# Editing a nanobody against elongation factor P

This site on elongation factor P from Sphingomonadales mixes hydrophobic side chains with charged and polar ones, spread across strands and loops. The chemical problem for a binder is that covering one kind brings it close to the other, and polar groups are costly to strip of water unless they find a new partner.

Target sequence: MPILVAAVCLAAPAPALSQSGAPLTTLPVGRYQCSLPGDAGGAAWVPIEELRFSIKNASRYLSPQGDGTYLMRGKELVFTRGPLKDQRFQRMGTSILRKIGVDGSLSRLRCVRTGPLQ

Starting nanobody (VHH): QVQLVESGGGSVQAGGSLRLSCAASGQTSSILSMGWFRQAPGKEREGVAALRRKDGTTYYADSVKGRFTVSLDNAKNTVYLQMNSLKPEDTALYYCAASYTSSDLLLSLEIWLYWGQGTQVTVSA

Predicted complex (target, then binder):
């Protein structure tokens, strides 16, 4: 008797970039600067000057390109209005964010809190 | 919030030409760079050409230099990719992208914030 080997295609779970039912939270208020890793022999991180934003109260933000709103659910940040709309980041610690790329993977772009609002 | 819409894809025989267009709309005044990327089945998305808006500087992948030209119409917020001497290996889904940075990081996908849906280019032998 032939044995039917059902190929169980275990769909790898999508990266944990969105968690249904996770509580809504806020990102610490302050200024954030985004950077990429530097080349060998150079600085460890190279700031991308135009990619910065300030997190404000009431889930609002300000950037050089304008203001908007964000949503923080679990460890995923999504900008919901304004110049950064639809950009997604994963919170890696209290003040560190890594951009989630178009393919859903974590990218090398890191945004860190650099200080309080001014 | 920037929307990007590509057009101009299609099928062509090797040696032929195509011109892709990408119209940007929404909050376009803060866009400092626009570029073209492509992805063939089973391969990673790769940079093809980019243009820095401030000074018109252009960047090209080695595989397309001399054959492809990127240009920008600032009045229409539209970037173009003129593709000449097309080869079967140019077959891919072509994406337009926009960035708020003027960095020279053409091949770094991380700085490109807005993407179009893509337009297919197919080059037959």
């Amino acid at each position: 008797m032939p044995i039917l080997v059902a190929a169980v295609c275990l769909a790898a779970p999508a990266p944990a970039l969105s968690q249904s039912g996770a509580p809504l939270t806020t990102l610490p208020v302050g200024r954030y600067q985004c950077s990429l890793p530097g080349d060998a022999g150079g600085a460890a991180w190279v700031p991308i000057e135009e990619l910065r934003f300030s997190i404000k109260n009431a889930s609002r933000y300000l950037s050089p390109q304008g203001d908007g709103t964000y949503l923080m659910r679990g460890k995923e940040l999504v900008f919901t209005r304004g110049p950064l709309k639809d950009q997604r980041f994963q919170r890696m610690g209290t003040s560190i964010l890594r951009k989630i790329g178009v393919d859903g993977s974590l990218s090398r772009l890191r945004c860190v809190r650099t200080g309080p609002l001014q | 919030q920037v929307q990007l819409v590509e057009s101009g894809g299609g099928s062509v025989q090797a040696g032929g030409s195509l011109r892709l267009s990408c119209a940007a709309s929404g909050q376009t005044s803060s866009i400092l760079s626009m570029g073209w990327f492509r992805q063939a089945p089973g391969k990673e998305r790769e940079g093809v050409a980019a243009l820095r808006r401030k000074d018109g500087t252009t960047y090209y992948a080695d595989s397309v230099k001399g054959r492809f030209t990127v240009s920008l119409d600032n009045a229409k917020n539209t970037v173009y990719l003129q593709m000449n001497s097309l080869k079967p290996e140019d077959t891919a889904l072509y994406y337009c992208a926009a960035s708020y940075t003027s960095s020279d990081l053409l091949l770094s996908l991380e700085i490109w914030l807005y993407w179009g849906q893509g337009t297919q280019v197919t080059v037959s032998a």

All structures and binding effects here are inferred by computation, and none is measured. Residues are numbered sequentially along each chain, without an antibody numbering scheme.

The starting nanobody makes most of its contacts through CDR3, with additions from CDR1 and the framework. Each mutant is built on and compared with the template, meaning the best design so far.

## S108R

With S108R in CDR3, the mutant comes out ahead in the prediction and becomes the template. Binder Ser108 only grazes target Leu36 and Arg108. The new arginine sits near the target's own Arg108, an ordinarily unfavorable pairing, and binder Glu110 loses its salt bridge to that residue. Elsewhere, binder Gln27 and Thr101 gain contact with target Pro83 and Glu50 respectively, while binder Tyr100 leaves target Leu51. These contacts do not clearly explain the gain.

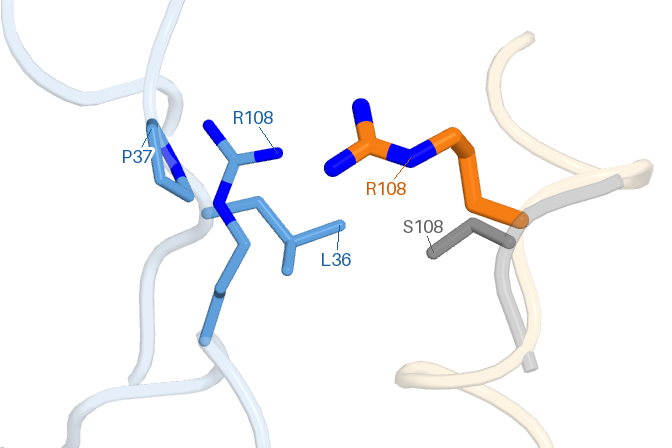
S108R beside target Leu36, Pro37 and Arg108, with the old side chain gray, the new one orange and target residues blue. The close-ups each come from a single predicted structure, whose polar contacts are dashed; the text goes by what most predictions agree on, which may be fewer bonds.

## E110Q

The CDR3 edit E110Q is predicted to bind worse, so Glu110 stays. Both side chains lie against target Leu36, but binder Tyr114 loses a hydrogen bond to the backbone of target Lys85. Glutamine has nearly the shape of glutamate without its charge, which suggests that a negative charge is useful near target Arg108.

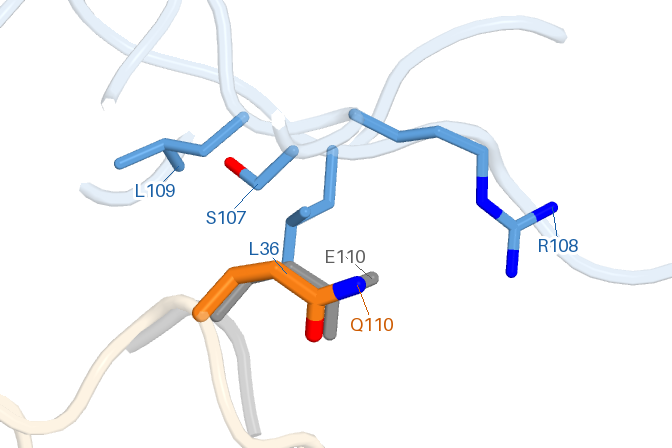
E110Q with target Leu36, Ser107, Arg108 and Leu109.

## Y100R and W112F

Together, the CDR3 edits Y100R and W112F fall far behind in the prediction and are dropped. Binder Arg100 still meets target Gln65 and Pro83, but lacks the tyrosine's contact with Leu84 and its hydrogen bond to the Pro83 backbone. CDR1 also loses its hold on target Gln65 and Pro83, although CDR3 gains contacts elsewhere. Binder position 112 only skims target Lys99 with either ring. A charge in a largely nonpolar spot is a plausible cause, but neither edit is tested alone.

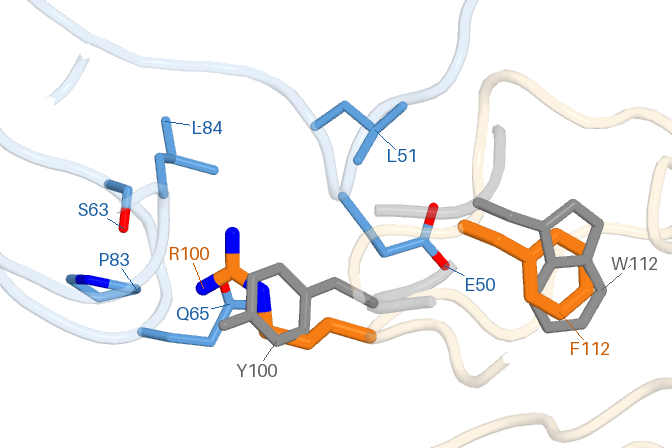
Y100R and W112F, with target residues including Gln65, Pro83 and Leu84.

## T101F and R108F

The mutant carrying T101F and R108F in CDR3 is predicted to bind far worse, and the template stands. Binder Phe101 keeps the threonine's contacts with target Ile48 and Glu50 and adds Leu51, but gives up the hydrogen bond to Glu50. Binder Phe108 hardly reaches target Arg108, which regains its salt bridge with binder Glu110. CDR1 loses contact with target Gln65 and Pro83. A bulky ring at 101 may shift the binder, though the two edits cannot be separated.

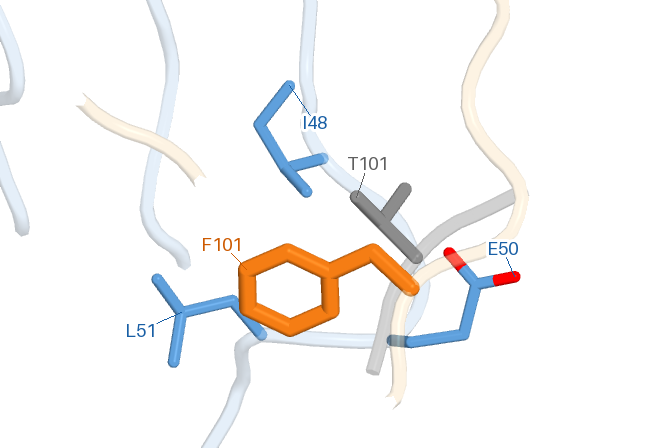
T101F with target Ile48, Glu50 and Leu51.

## S102D

S102D in CDR3 leaves the prediction about level and is not kept. Binder Ser102 hydrogen-bonds to target Glu50, whereas aspartate puts a like charge beside it. Binder Tyr100 gains contact with target Leu51, and binder Gln27 loses target Pro83. The expected repulsion does not show in the outcome, perhaps because water screens it.

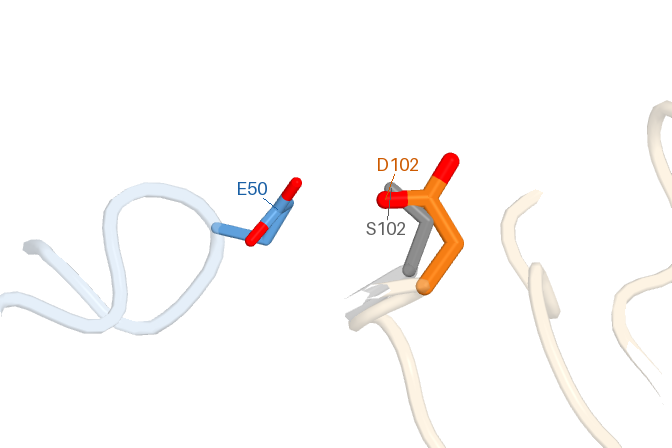
S102D with target Glu50.

## T101V and L113W

Combining T101V and L113W in CDR3 gives a mutant predicted to bind better, and both edits enter the template. Binder Val101 loses the threonine's hydrogen bond to target Glu50, stays against Ile48 and Glu50, and adds Leu51. At binder position 113, leucine touches target Leu51 and Gln87. Tryptophan extends this to Leu84, Phe89, Lys99 and Leu109 while preserving the backbone hydrogen bond to Gln87.

Binder Glu110 also recovers its salt bridge, while some contacts with target Pro83 and Ile48 disappear. The broad indole ring seems well suited to this mostly hydrophobic patch, but this mutant alone cannot assign the credit.

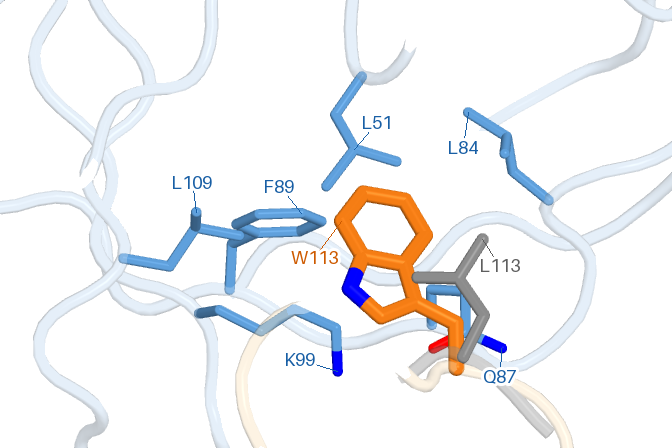
L113W with target Leu51, Leu84, Gln87, Phe89, Lys99 and Leu109.

## L105F

Predicted binding is essentially unchanged by L105F in CDR3, and the template keeps leucine. Binder Leu105 brushes target Leu36 and Ile48, while phenylalanine rests on both and reaches Val46. The added contact brings no evident benefit.

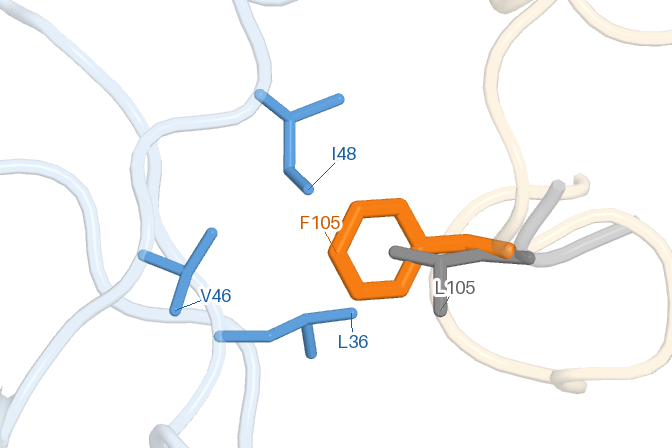
L105F with target Leu36, Val46 and Ile48.

## E110L

E110L comes out far behind in the prediction and is discarded. In the template, binder Glu110 touches target Leu36 and forms a salt bridge with target Arg108. The mutant cannot be placed reliably on the target, so its contacts are unknown. As with E110Q, the result suggests that the carboxylate matters.

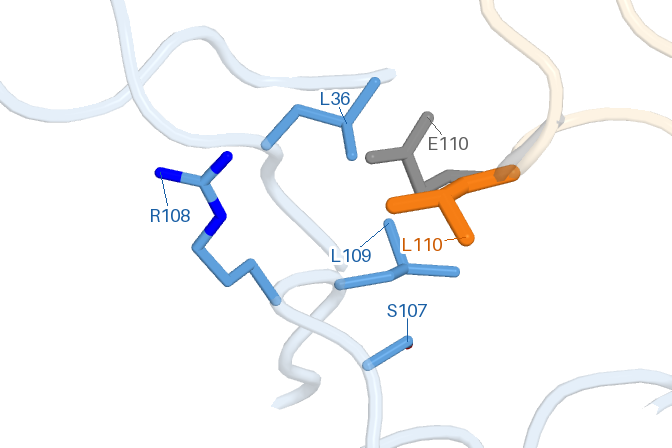
E110L with target Leu36, Ser107, Arg108 and Leu109.

## Y100A and W113I

Pairing Y100A with W113I makes predicted binding far worse, and neither is carried forward. Binder Ala100 only grazes target Glu50 and Gln65, losing the tyrosine's contact with Leu84 and hydrogen bond to the Pro83 backbone. Binder Ile113 retains only Gln87 among the tryptophan's partners, without the backbone hydrogen bond. Both edits remove bulk, and new contacts from binder Arg108 and Glu110 apparently fail to compensate.

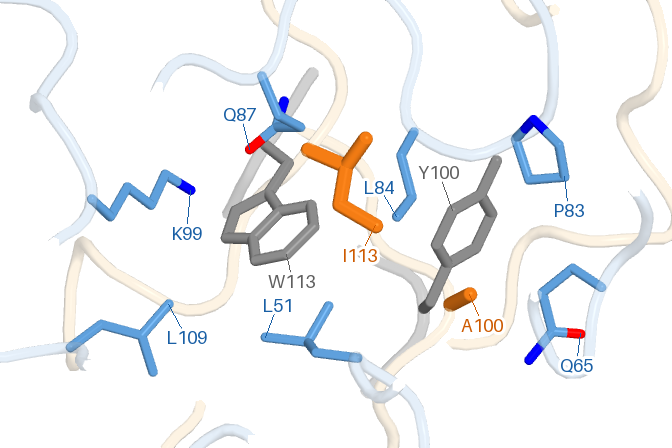
Y100A and W113I, with target residues including Leu51, Gln65, Pro83, Leu84 and Gln87.

## Y100L

Y100L moves ahead in the prediction and joins the template. Binder Leu100 keeps contact with target Gln65, exchanges Leu84 for Leu51, and gives up the hydrogen bond to the Pro83 backbone. That bond appears dispensable here. A medium-sized nonpolar side chain may fit better around target Leu51, which binder Val101 and Trp113 also touch.

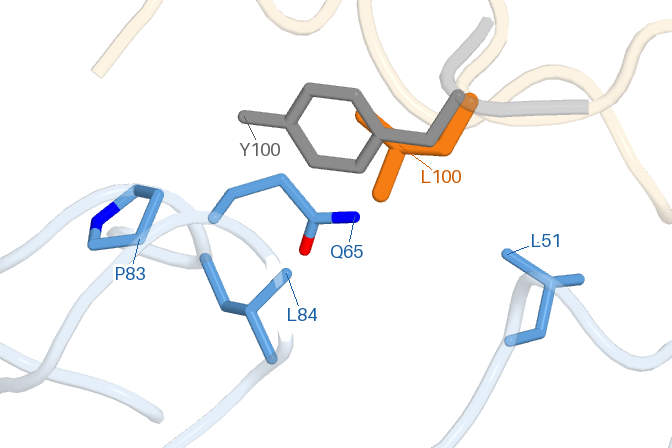
Y100L with target Leu51, Gln65, Pro83 and Leu84.

## D104G

The prediction stays about even with D104G in CDR3, so the edit is left out. Neither aspartate nor glycine makes lasting contact with the target, which fits the outcome. Binder Arg108 settles against target Leu36 to no clear effect.

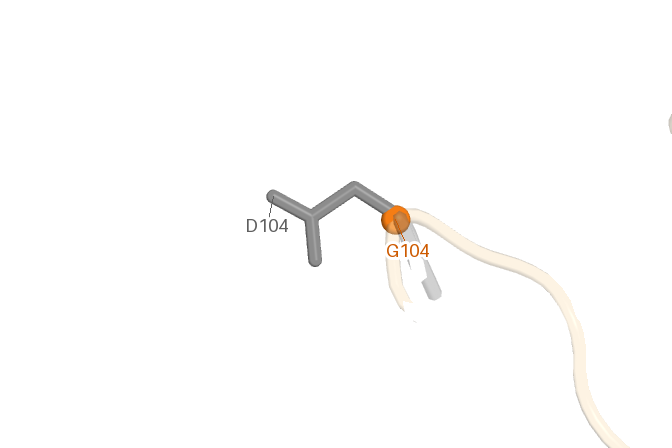
D104G, with no target residue near enough to draw.

## W113L

Restoring leucine with W113L gives a mutant predicted to bind far worse, and Trp113 stays. Binder Leu113 holds on to target Leu51 and Gln87, including the backbone hydrogen bond, but no longer reaches Leu84, Phe89, Lys99 or Leu109. Binder Leu100 also parts from target Leu51. This single edit isolates the value of tryptophan in the current template, probably its broad coverage of nonpolar surface.

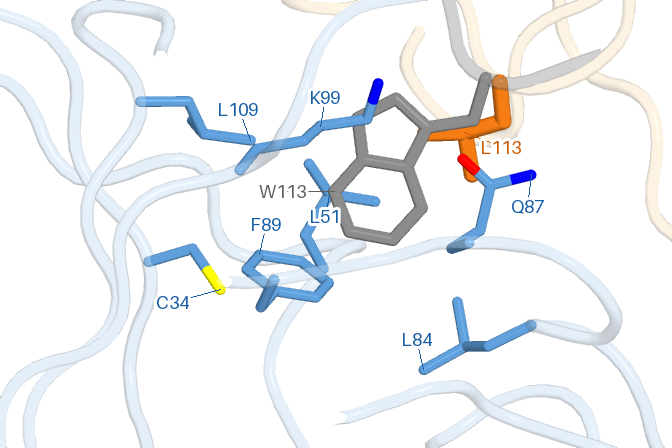
W113L, with target residues including Leu51, Leu84, Gln87, Phe89, Lys99 and Leu109.

## Q27T

Q27T in CDR1 roughly ties with the template in the prediction and is not adopted. Binder Gln27 hydrogen-bonds to the backbone of target Gln65 and leans on Pro83, while threonine has no stable contact. Those glutamine interactions therefore seem to contribute little.

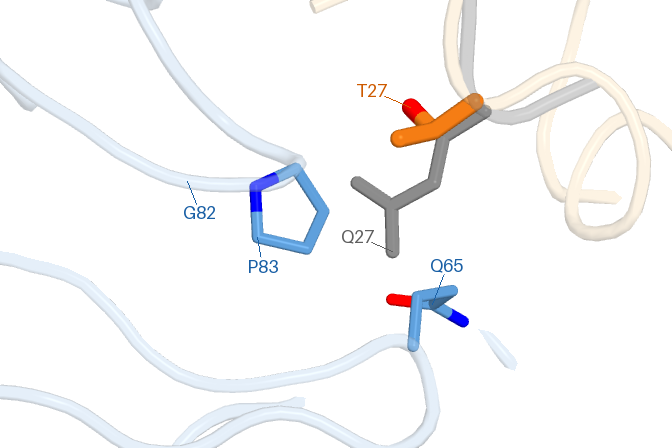
Q27T with target Gln65, Gly82 and Pro83.

## V101I

V101I lands far behind in the prediction, so valine remains. Both side chains touch target Ile48, Glu50 and Leu51, and binder Leu105 and Arg108 even gain contact with target Ile48 and Leu36 respectively. The contacts do not explain the loss. The space may be too tight for an extra methylene group, which would also fit the result for the mutant containing Phe101.

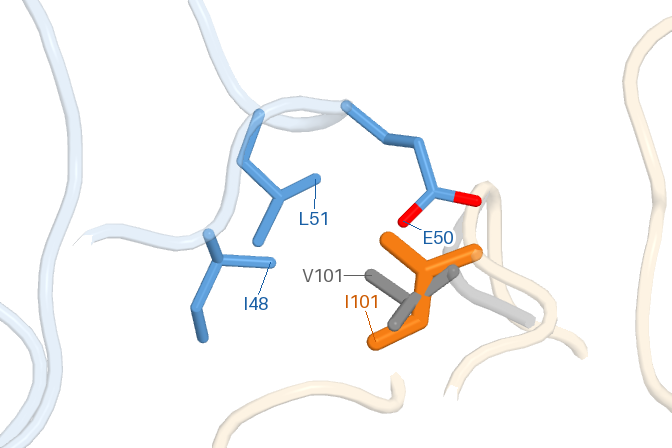
V101I with target Ile48, Glu50 and Leu51.

## S30I

The CDR1 mutant S30I is predicted to bind better and becomes the template. Binder Ser30 touches target Gln65, and isoleucine keeps that contact while reaching Pro83. Laying a branched hydrocarbon against the proline ring probably buries more nonpolar surface.

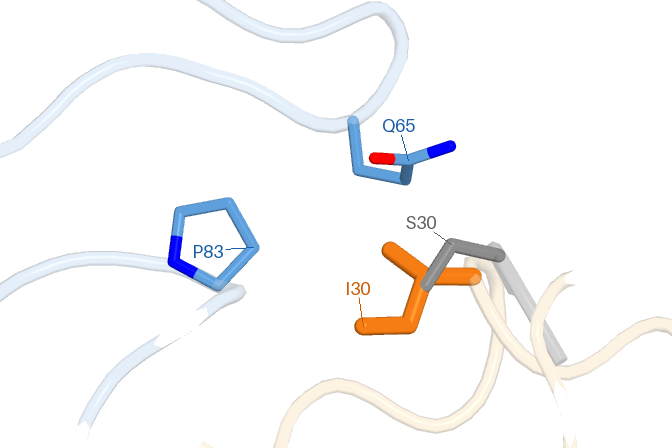
S30I with target Gln65 and Pro83.

## The resulting design

The best design overall carries S30I, Y100L, T101V, S108R and L113W. It is predicted to bind far better than the starting nanobody, and its interface is modelled with confidence.

Final sequence: QVQLVESGGGSVQAGGSLRLSCAASGQTSIILSMGWFRQAPGKEREGVAALRRKDGTTYYADSVKGRFTVSLDNAKNTVYLQMNSLKPEDTALYYCAASLVSSDLLLRLEIWWYWGQGTQVTVSA

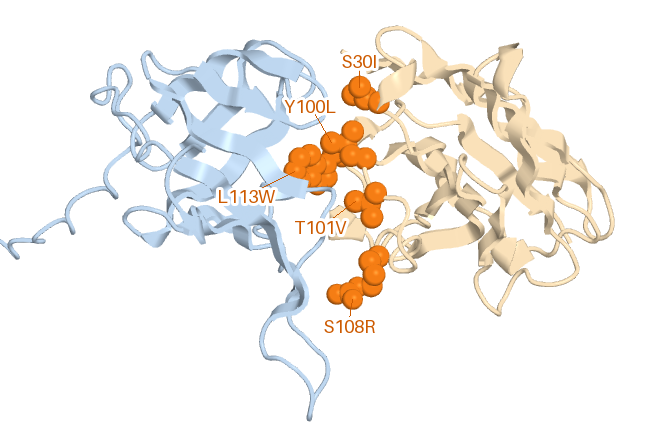
The final complex, with the target pale blue, the binder pale orange and side chains that differ from the start as orange spheres.

## What this target wants from a binder

The predictions favor a closely fitted hydrophobic cluster around target Leu51. Binder position 113 does best with tryptophan, which spans the patch out to target Phe89 and Leu109. Position 100 prefers leucine to tyrosine, and position 101 suits a small branched residue such as valine. Beyond this cluster, the predictions favor isoleucine at binder position 30, against target Pro83, and glutamate at 110, near target Arg108, even though that salt bridge is absent from the final model. Arginine at binder position 108 is also favored over serine, for unclear reasons.

The changes to avoid, on these predictions, are shrinking Trp113, enlarging Val101 and removing the charge of Glu110. Arginine and alanine at 100 are suspect too, although each is tried only alongside another edit. The substitutions tried at binder positions 27, 102, 104 and 105 make little difference, so a contact gained or lost is by itself a weak guide to predicted binding.